# Reading a nanobody interface, one swap at a time

## The target and its site

The target is a DNA-binding domain-containing protein of the excisionase family, from a Lachnospiraceae bacterium. Proteins of this family are typically small and recognize DNA. The binder is a nanobody, a single antibody domain that reaches its target mainly through three loops, CDR1, CDR2 and CDR3. Both chains are numbered straight along the sequence, not by an antibody scheme.

Target sequence: MEQIKDFEPDEIPIWNKFMLTKQKASAYSHIGLNKLEELLRNPTCTFVLYVGKKKLIKRTEFEKYILDNVEI

Starting nanobody: QVQLVESGGGSVQAGGSLRLSCAASGVTISDYIMGWFRQAPGKQREFVAAIIGPNDETYYADSVKGRFTITRDNAKNTMYLQMDSLKPEDTAVYYCNAQGVDDDDGSENYWGQGTQVTVSS

Co-folded model of the target and the binder:
Amino acid sequence: MEQIKDFEPDEIPIWNKFMLTKQKASAYSHIGLNKLEELLRNPTCTFVLYVGKKKLIKRTEFEKYILDNVEI
Amino acid sequence: QVQLVESGGGSVQAGGSLRLSCAASGVTISDYIMGWFRQAPGKQREFVAAIIGPNDETYYADSVKGRFTITRDNAKNTMYLQMDSLKPEDTAVYYCNAQGVDDDDGSENYWGQGTQVTVSS
């Protein structure tokens, strides 16, 4: 019988498929964290998703942004 | 004292419907990635659906798309899963999940105790 209470706090069952944290997006794209934060704060940003006070990055929209913007 | 309490499980014949509820206390569900997972006996726990962000963006496992609908009521701090067109393979314990979004200090990850759904042919 699986014990639900024993799951690791950093275990992320599925949302990596749909979303990225800043750290993962930075590593994935090779965009520095400071530049990425600047992009996320832009009111026209298409790939930011707010969860409370924290930000997530929509994977598909971010990948589209990267493909369209080779000079980041 | 985070608590996630599932309800609404039960037995239903194939083709039927059930609505699960997850009442949360100790967290504000709009601050978390809220989701449903399920586990059939002898199988790994699998993702069912998630609802995220101020616009209630939803994500579904392929096996349930078009049949299940995740929603939430932030005023009641409660998440729901409407399950239609149920099949025997949907038989499982369904778990509510609240996943934190912290990059800096480890993730909060809370689970309910589960509610049994049984779909007979």
């Amino acid at each position: 019988m699986e014990q639900i209470k024993d799951f690791e706090p950093d275990e992320i069952p599925i949302w990596n498929k749909f979303m990225l944290t800043k750290q993962k997006a930075s590593a994935y794209s090779h965009i520095g964290l400071n530049k990425l934060e600047e992009l996320l704060r832009n009111p026209t940003c298409t790939f930011v998703l707010y969860v409370g006070k924290k930000k997530l990055i929509k994977r598909t929209e971010f990948e589209k942004y990267i493909l369209d913007n080779v000079e980041i | 004292q985070v608590q996630l309490v599932e309800s609404g499980g039960g037995s239903v014949q194939a083709g039927g419907s059930l609505r699960l509820s997850c009442a949360a206390s100790g967290v504000t569900i709009s601050d978390y990635i809220m989701g449903w997972f399920r586990q059939a006996p002898g199988k790994q726990r699998e993702f069912v659906a998630a609802i995220i962000g101020p616009n209630d963006e939803t994500y579904y496992a392929d096996s349930v798309k078009g049949r299940f609908t995740i929603t939430r009521d932030n005023a009641k701090n409660t998440m729901y899963l409407q399950m239609d067109s149920l099949k025997p393979e949907d038989t499982a314990v369904y778990y509510c999940n609240a996943q934190g979004v912290d990059d800096d200090d480890g993730s909060e990850n809370y689970w309910g105790q589960g509610t049994q759904v049984t779909v007979s042919s």

The binding outcomes described here, like the structures, are computed from modeled complexes of target and binder; nothing was measured.

The site has a greasy center and a charged rim. On the target, I14, W15, F18 and M19 lie close to L49, V51 and L56, which come from the strands. Around them sit the lysines K5, K22, K54 and K58, with the acids D10 and E11 to one side.

The starting nanobody met the greasy center with I33 from CDR1, I52 and Y59 from CDR2, V101 from CDR3, and F47 from the framework. Its acids faced the lysines: E57 formed a salt bridge with the target's K58, and D102 formed one with K54. The side chain of D103 hydrogen-bonded to the backbone of K22. Q99, in CDR3, lay against W15.

## The CDR2 face

The first mutant was I52L/S107R, one swap in CDR2 and one in CDR3. The calculation saw no clear difference in binding, so the parent sequence stayed as it was. I52 had rested on the target's M19 and L49; L52 kept both and added V51. R107, like S107 before it, made no steady contact with the target. The binding pose shifted a little, and F47 traded I14 for P13. The likely reason for so small an effect is that leucine and isoleucine are close in size and equally greasy.

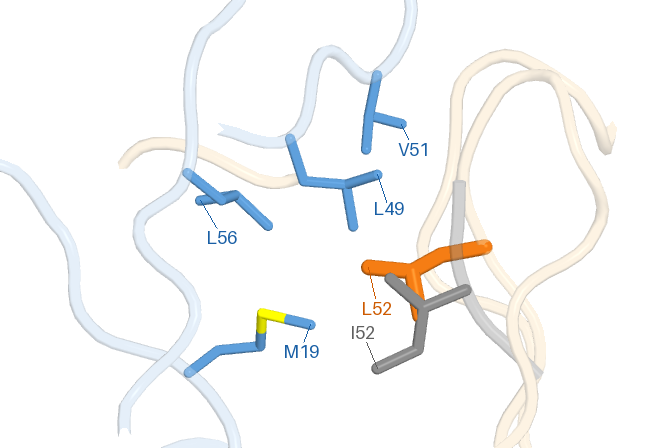
Close-up of I52L, with the old side chain in gray, the new one in orange and the target's M19, L49, V51 and L56 in blue. Each close-up shows one of several predicted models, with close polar atoms joined by dashes; the text counts only contacts that most of the models share.

Next came E57W, also in CDR2. This mutant was expected to be a weaker binder, and the swap was dropped. E57 had paired its negative charge with the positive charge of K58 on the target. Tryptophan has no charge to offer, and the model could not place its side chain with any confidence. Losing the salt bridge probably accounts for at least part of the predicted cost.

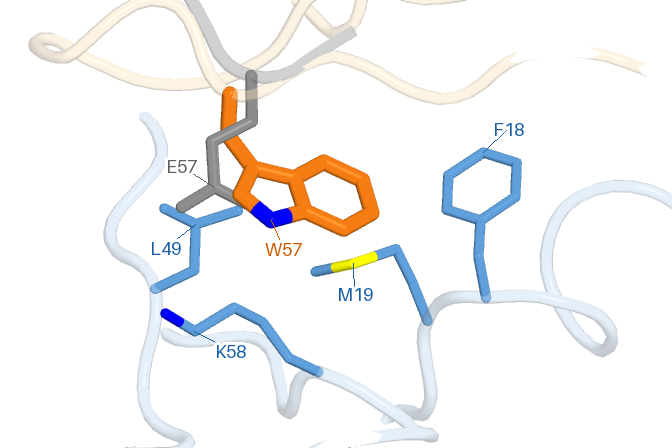
Close-up of E57W, with the target's F18, M19, L49 and K58.

## Where CDR1 and CDR3 come in

The swap S30K moved us to CDR1. Predicted binding hardly changed, and the parent sequence was kept. S30 had only grazed the target's V51 and G52, and the new lysine had no reliable position in the model. A residue that contributes so little presumably leaves little to lose.

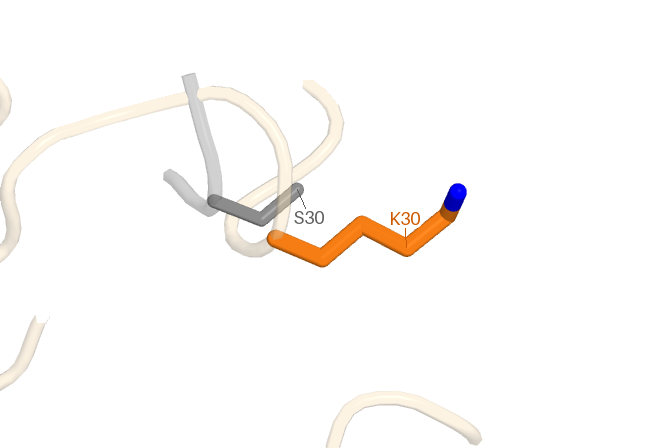
Close-up of S30K, where no target residue is close enough to be drawn.

D104E, in CDR3, lengthened an acid by one carbon. It too came out level with the parent sequence, which went forward unchanged. D104 had touched the target's Q23 only faintly, and E104 had no lasting contact at all. Elsewhere, E57 settled against L49. The swap kept the negative charge at a position that was hardly engaged, which fits the flat result.

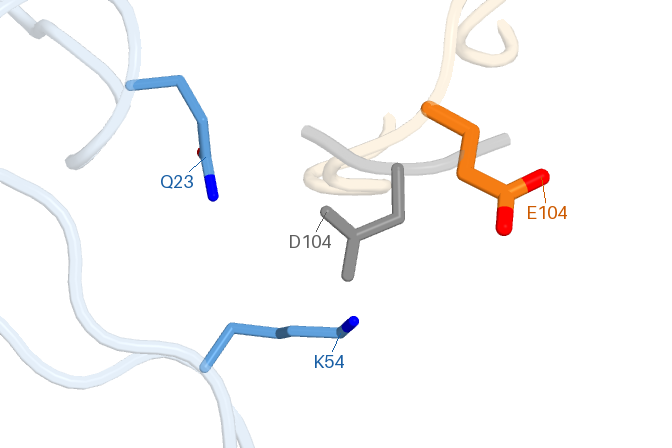
Close-up of D104E, with the target's Q23 and K54.

The next mutant carried two swaps, S30L in CDR1 and Q99T in CDR3. The pair was favored by the calculation, and S30L/Q99T became part of the parent sequence. L30 still only skimmed V51 and G52. Q99 had lain against the target's W15; T99 did the same and also formed a hydrogen bond with it. That bond may well have helped, but the two swaps were never tested apart, so neither can claim the gain.

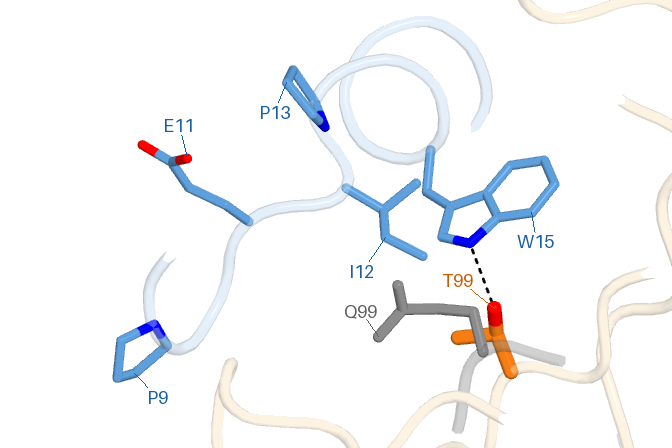
Close-up of Q99T, with the target's P9, E11, I12, P13 and W15.

With threonine now at 99, T99W/D105N put a large aromatic in its place and neutralized an acid farther along CDR3. The double mutant was expected to be a weaker binder, and the parent sequence held. W99 covered both I12 and W15 on the target, but the hydrogen bond to W15 was gone. V101 also lost its contacts with V51 and K54. Position 105 touched nothing steadily before or after. The bulk of tryptophan may have disturbed its neighbors, though the pairing leaves some doubt.

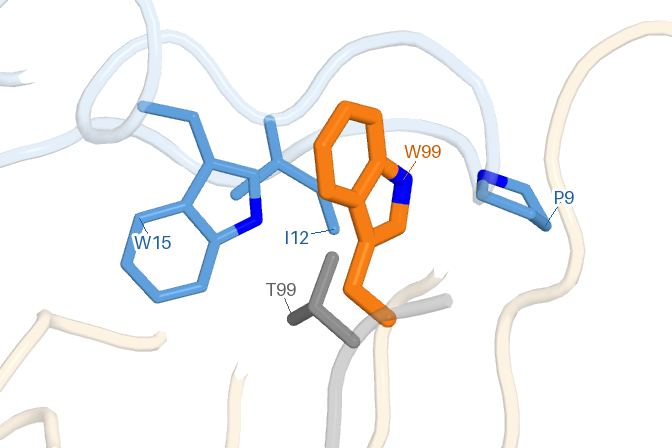
Close-up of T99W, with the target's P9, I12 and W15.

## The tip of CDR2 and its neighbors

P54D was made at the tip of CDR2. The calculation favored it, and D54 joined the parent sequence. P54 had rested against the target's Y50. D54 kept that contact, added a backbone-to-backbone hydrogen bond with Y50, and used its side chain to bond to the backbone of G52. The whole pose shifted, and I33 reached L56 while D31 let go of G52. A plausible reason is that aspartate brings a polar side chain to an exposed stretch of target backbone, where proline has none.

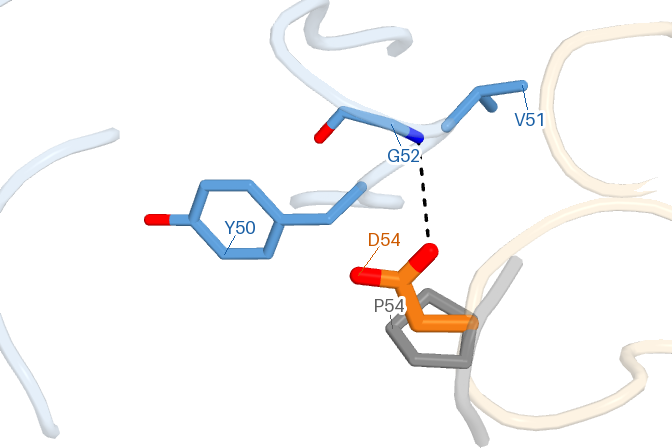
Close-up of P54D, with the target's Y50, V51 and G52.

Y32F, in CDR1, removed a single hydroxyl group. Predicted binding was essentially unchanged, so the swap was not adopted. Tyrosine and phenylalanine alike made only a glancing contact with V51 of the target. The side-chain bond from D54 to the backbone of G52 disappeared in this model, without a visible penalty. The hydroxyl apparently had no important work to do here.

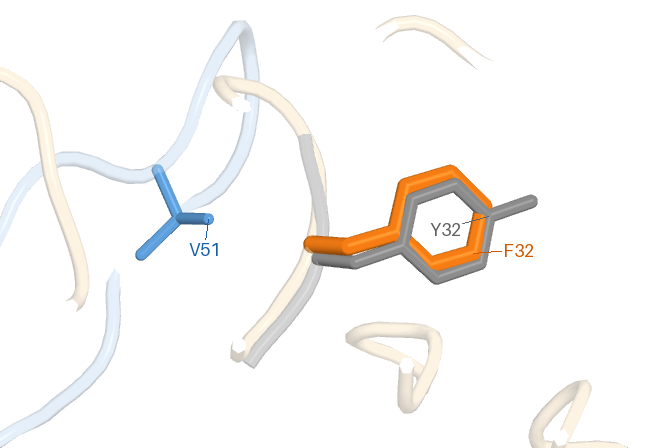
Close-up of Y32F, with the target's V51.

The mutant V101M changed a greasy residue of CDR3 for a longer one. By the calculation it was neither better nor worse, and valine stayed. V101 had lain against the target's V51, K54 and L56, with its backbone hydrogen-bonded to K54. M101 kept L56 and reached M19 and T21, but gave up the other contacts, including that backbone bond. One set of contacts seems to have been exchanged for another of similar worth.

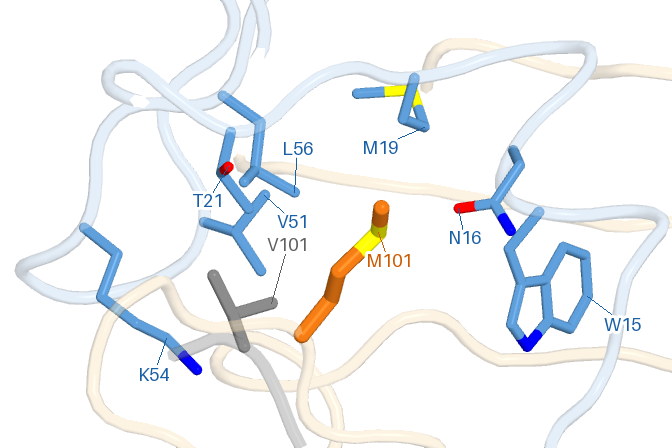
Close-up of V101M, with the target's W15, N16, M19, T21, V51, K54 and L56.

Then two swaps came together, G35I at the edge of CDR1 and D103Y in CDR3. This mutant was strongly disfavored by the calculation, and the parent sequence did not change. G35 had sat lightly near the target's W15, while D103, in this version of the parent, only brushed T21 and Q23. Neither new side chain could be placed reliably. Both swaps add considerable bulk, which is a likely source of trouble, but the model cannot say which one did the harm.

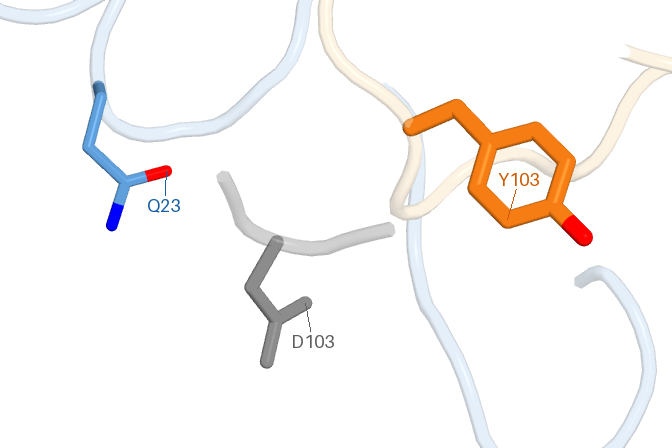
Close-up of D103Y, laid onto the earlier design's pose, with the target's Q23.

## Around the aromatic and greasy center

Y59H, in CDR2, replaced a large aromatic ring with a smaller, more polar one. The mutant was predicted to bind less well, and tyrosine was retained. Both Y59 and H59 lay against the target's F18, so that contact survived. The pose moved, however, and I33 lost its hold on M19. Histidine is probably a poorer partner for a greasy surface like this one.

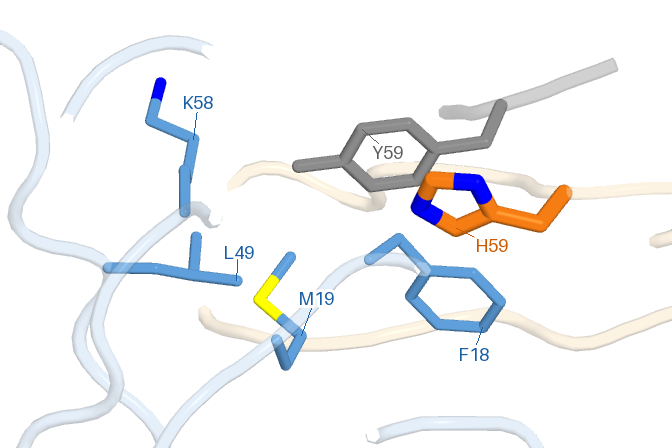
Close-up of Y59H, with the target's F18, M19, L49 and K58.

T99F returned to CDR3 with a single swap. It was disfavored, and T99 remained in the parent sequence. F99 still covered W15 on the target, but phenylalanine has no polar group in its side chain, and the hydrogen bond was lost. The pose shifted as well: D54 lost its contacts with Y50 and G52, and I33 lost M19, although Y59 gained M19. The missing hydrogen bond is a reasonable part of the explanation.

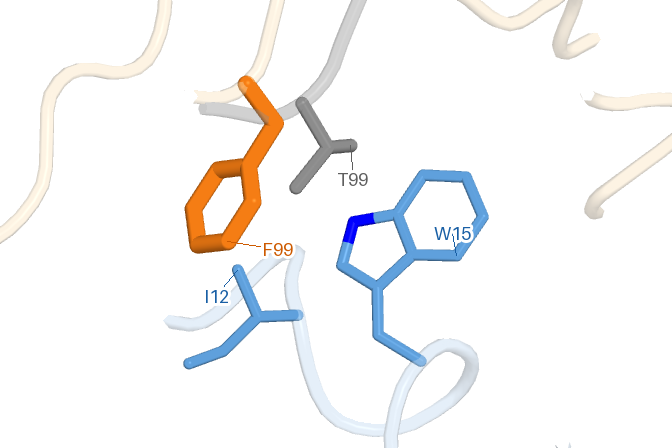
Close-up of T99F, with the target's I12 and W15.

I52T took us back to the CDR2 residue of the first mutant, this time making it smaller and more polar. The calculation expected a stronger binder, and T52 was carried forward. I52 had touched M19 and L49 on the target; T52 kept only M19. Nearby, Y59 gained M19 and N109 gained I12, while the side chain of D54 lost its bond to the backbone of G52. Perhaps the smaller residue made room for its neighbors, but these contacts do not fully explain the gain.

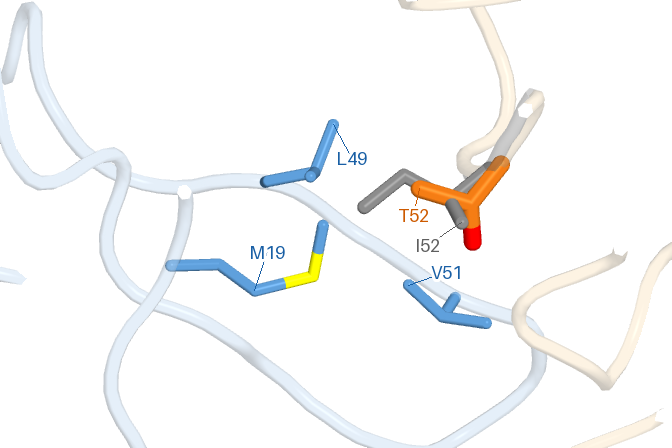
Close-up of I52T, with the target's M19, L49 and V51.

V101L was tried on this updated parent. It was another swap the calculation favored, and L101 was kept. V101 had met the target's V51, K54 and L56. L101 kept L56, reached M19, and had its backbone hydrogen-bonded to K54. The side chain of D103 also regained its bond to the backbone of K22, while T52 drew away from M19. Leucine's extra length probably helps it reach M19. Reach alone cannot be the whole story, because M101 got there too, without that backbone bond and without a predicted gain.

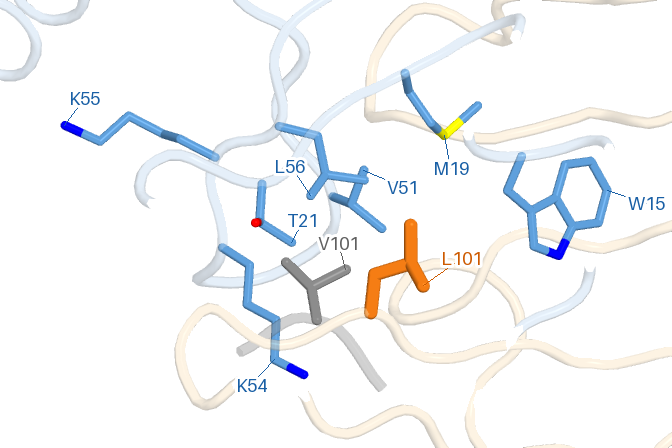
Close-up of V101L, with the target's W15, M19, T21, V51, K54, K55 and L56.

## The charged side and the heart of CDR3

S107K placed a positive charge in CDR3, close to the target's acids. The mutant was expected to be a weaker binder, so serine stayed. S107 had only lightly met D10 and E11, whereas K107 formed a salt bridge with E11. On paper that looks like an improvement, and D103 even gained a side-chain bond to the backbone of Q23. The contacts do not explain the loss.

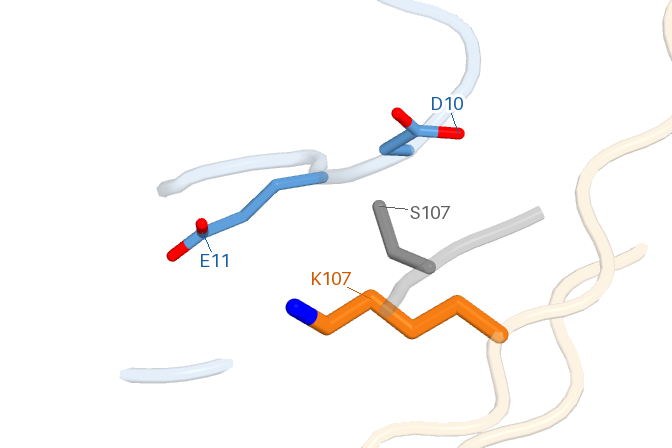
Close-up of S107K, with the target's D10 and E11.

T99F was then made again, now with T52 and L101 in the parent sequence. This time the calculation predicted a large loss, and the swap was again refused. F99 touched E11 and W15 of the target but, as before, could not replace the hydrogen bond to W15. E57 also lost K58, and D103 lost its bond to the backbone of K22. Phenylalanine's bulk and lack of polarity both seem to count against it here.

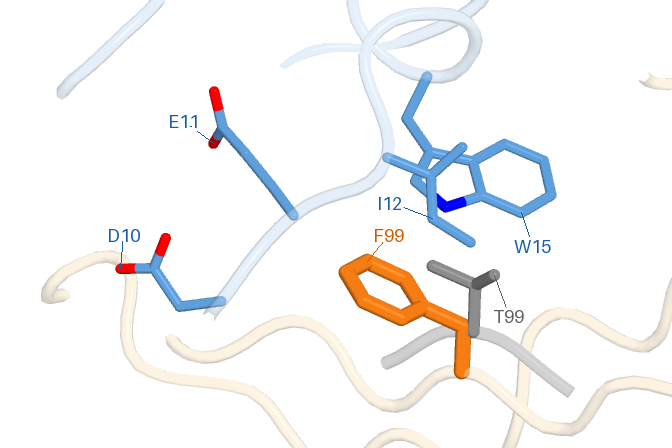
Close-up of T99F on the updated parent, with the target's D10, E11, I12 and W15.

T99Y kept the aromatic ring but added a hydroxyl. It was expected to be a much weaker binder, and the parent sequence stood. Y99 lay against W15, yet the model showed no hydrogen bond between them. The pose shifted, N109 and W111 both lost I12, and the backbone of D103 lost its bond to Q23. Since a polar group did not rescue the ring, size is probably part of the problem.

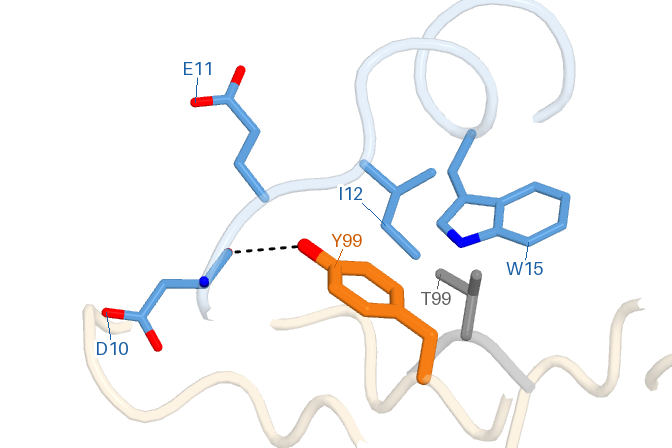
Close-up of T99Y, with the target's D10, E11, I12 and W15.

L101F tested an aromatic at the neighboring greasy position. The calculation disfavored it heavily, and leucine was retained. L101 had touched M19 and L56; F101 kept L56 and turned to W15 and T21, losing M19 and the backbone bond to K54. D103 did form a salt bridge with K54, but gave up its bond to the backbone of K22. The rigid, bulky ring seems a poor substitute for leucine in this spot.

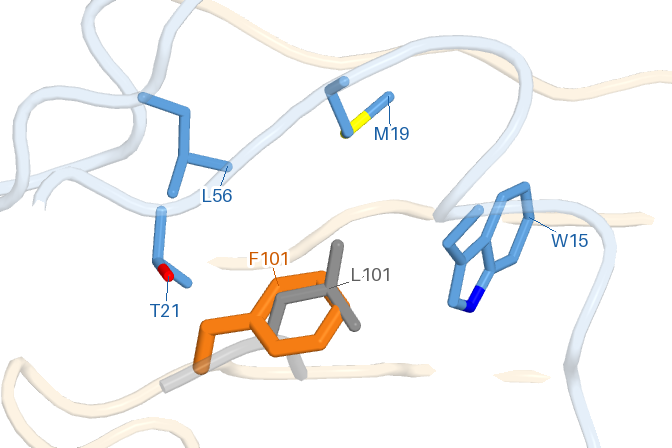
Close-up of L101F, with the target's W15, M19, T21 and L56.

D103L/S107E removed one acid from CDR3 and introduced another. The double mutant was predicted to bind far less well, and the parent sequence was left intact. D103 had bonded through its side chain to the backbone of K22 and through its own backbone to Q23. L103 merely rested on Q23. E107 bonded to the backbone of I12 but also sat against E11, an acid like itself. Lost polar contacts and like charges could both have contributed, and the pair cannot be separated.

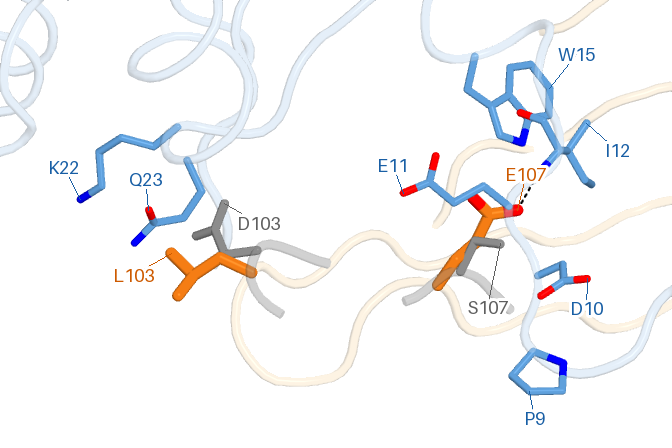
Close-up of D103L/S107E, with the target's P9, D10, E11, I12, W15, K22 and Q23.

## The design that came through

The best design overall was therefore the one carrying S30L, I52T, P54D, Q99T and V101L. It was expected to be a far stronger binder than the starting nanobody, and its modeled interface was confident.

Final nanobody: QVQLVESGGGSVQAGGSLRLSCAASGVTILDYIMGWFRQAPGKQREFVAAITGDNDETYYADSVKGRFTITRDNAKNTMYLQMDSLKPEDTAVYYCNATGLDDDDGSENYWGQGTQVTVSS

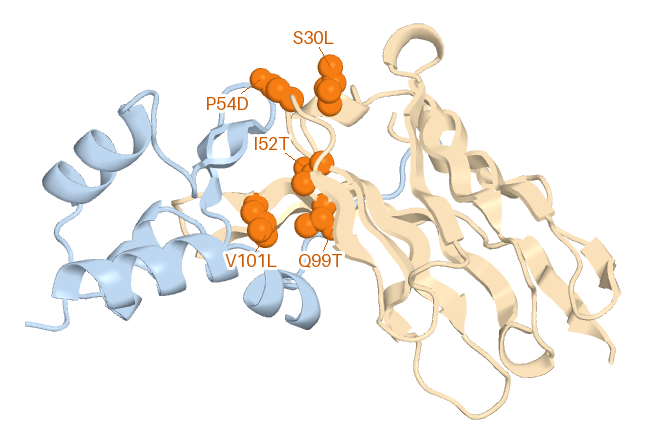
The whole final complex, with the target in pale blue, the binder in pale orange, and the side chains that differ from the start as orange spheres.

## What this target wants from a binder

The predictions favor a greasy core with modest, well-fitted side chains. On the binder, I33, F37 and F47 surround the target's W15 and its neighbors; these three were never varied, so their importance is read from contacts alone. Y59 lies against F18 and M19, and the one replacement tried there, histidine, was disfavored.

Position 99 favors a small residue that can both touch W15 and hydrogen-bond to it. Threonine did this, and every aromatic tried in its place was disfavored, although tryptophan came with a second swap. Position 101 favors leucine over valine; methionine brought no gain over valine, and phenylalanine was much worse than leucine. At position 52, threonine was preferred to isoleucine, for reasons the contacts leave partly open.

Around the rim, acids suit the target's lysines. The predictions favor keeping E57 near K58, and D102 in its salt bridge with K54. D103 is best left as aspartate, with its bonds to K22 and Q23, though both replacements there arrived with other swaps. At position 54, aspartate was preferred to proline, alongside a backbone bond to Y50.

Some places gave little response. Y32F, S30K and D104E hardly mattered, and the value of L30 was never separated from that of T99. What the predictions warn against is aromatic bulk at 99 or 101, the loss of the acid at 57, and a new charge at 107 on the strength of a nearby opposite charge: lysine there found its salt bridge with E11 and was still expected to bind less well.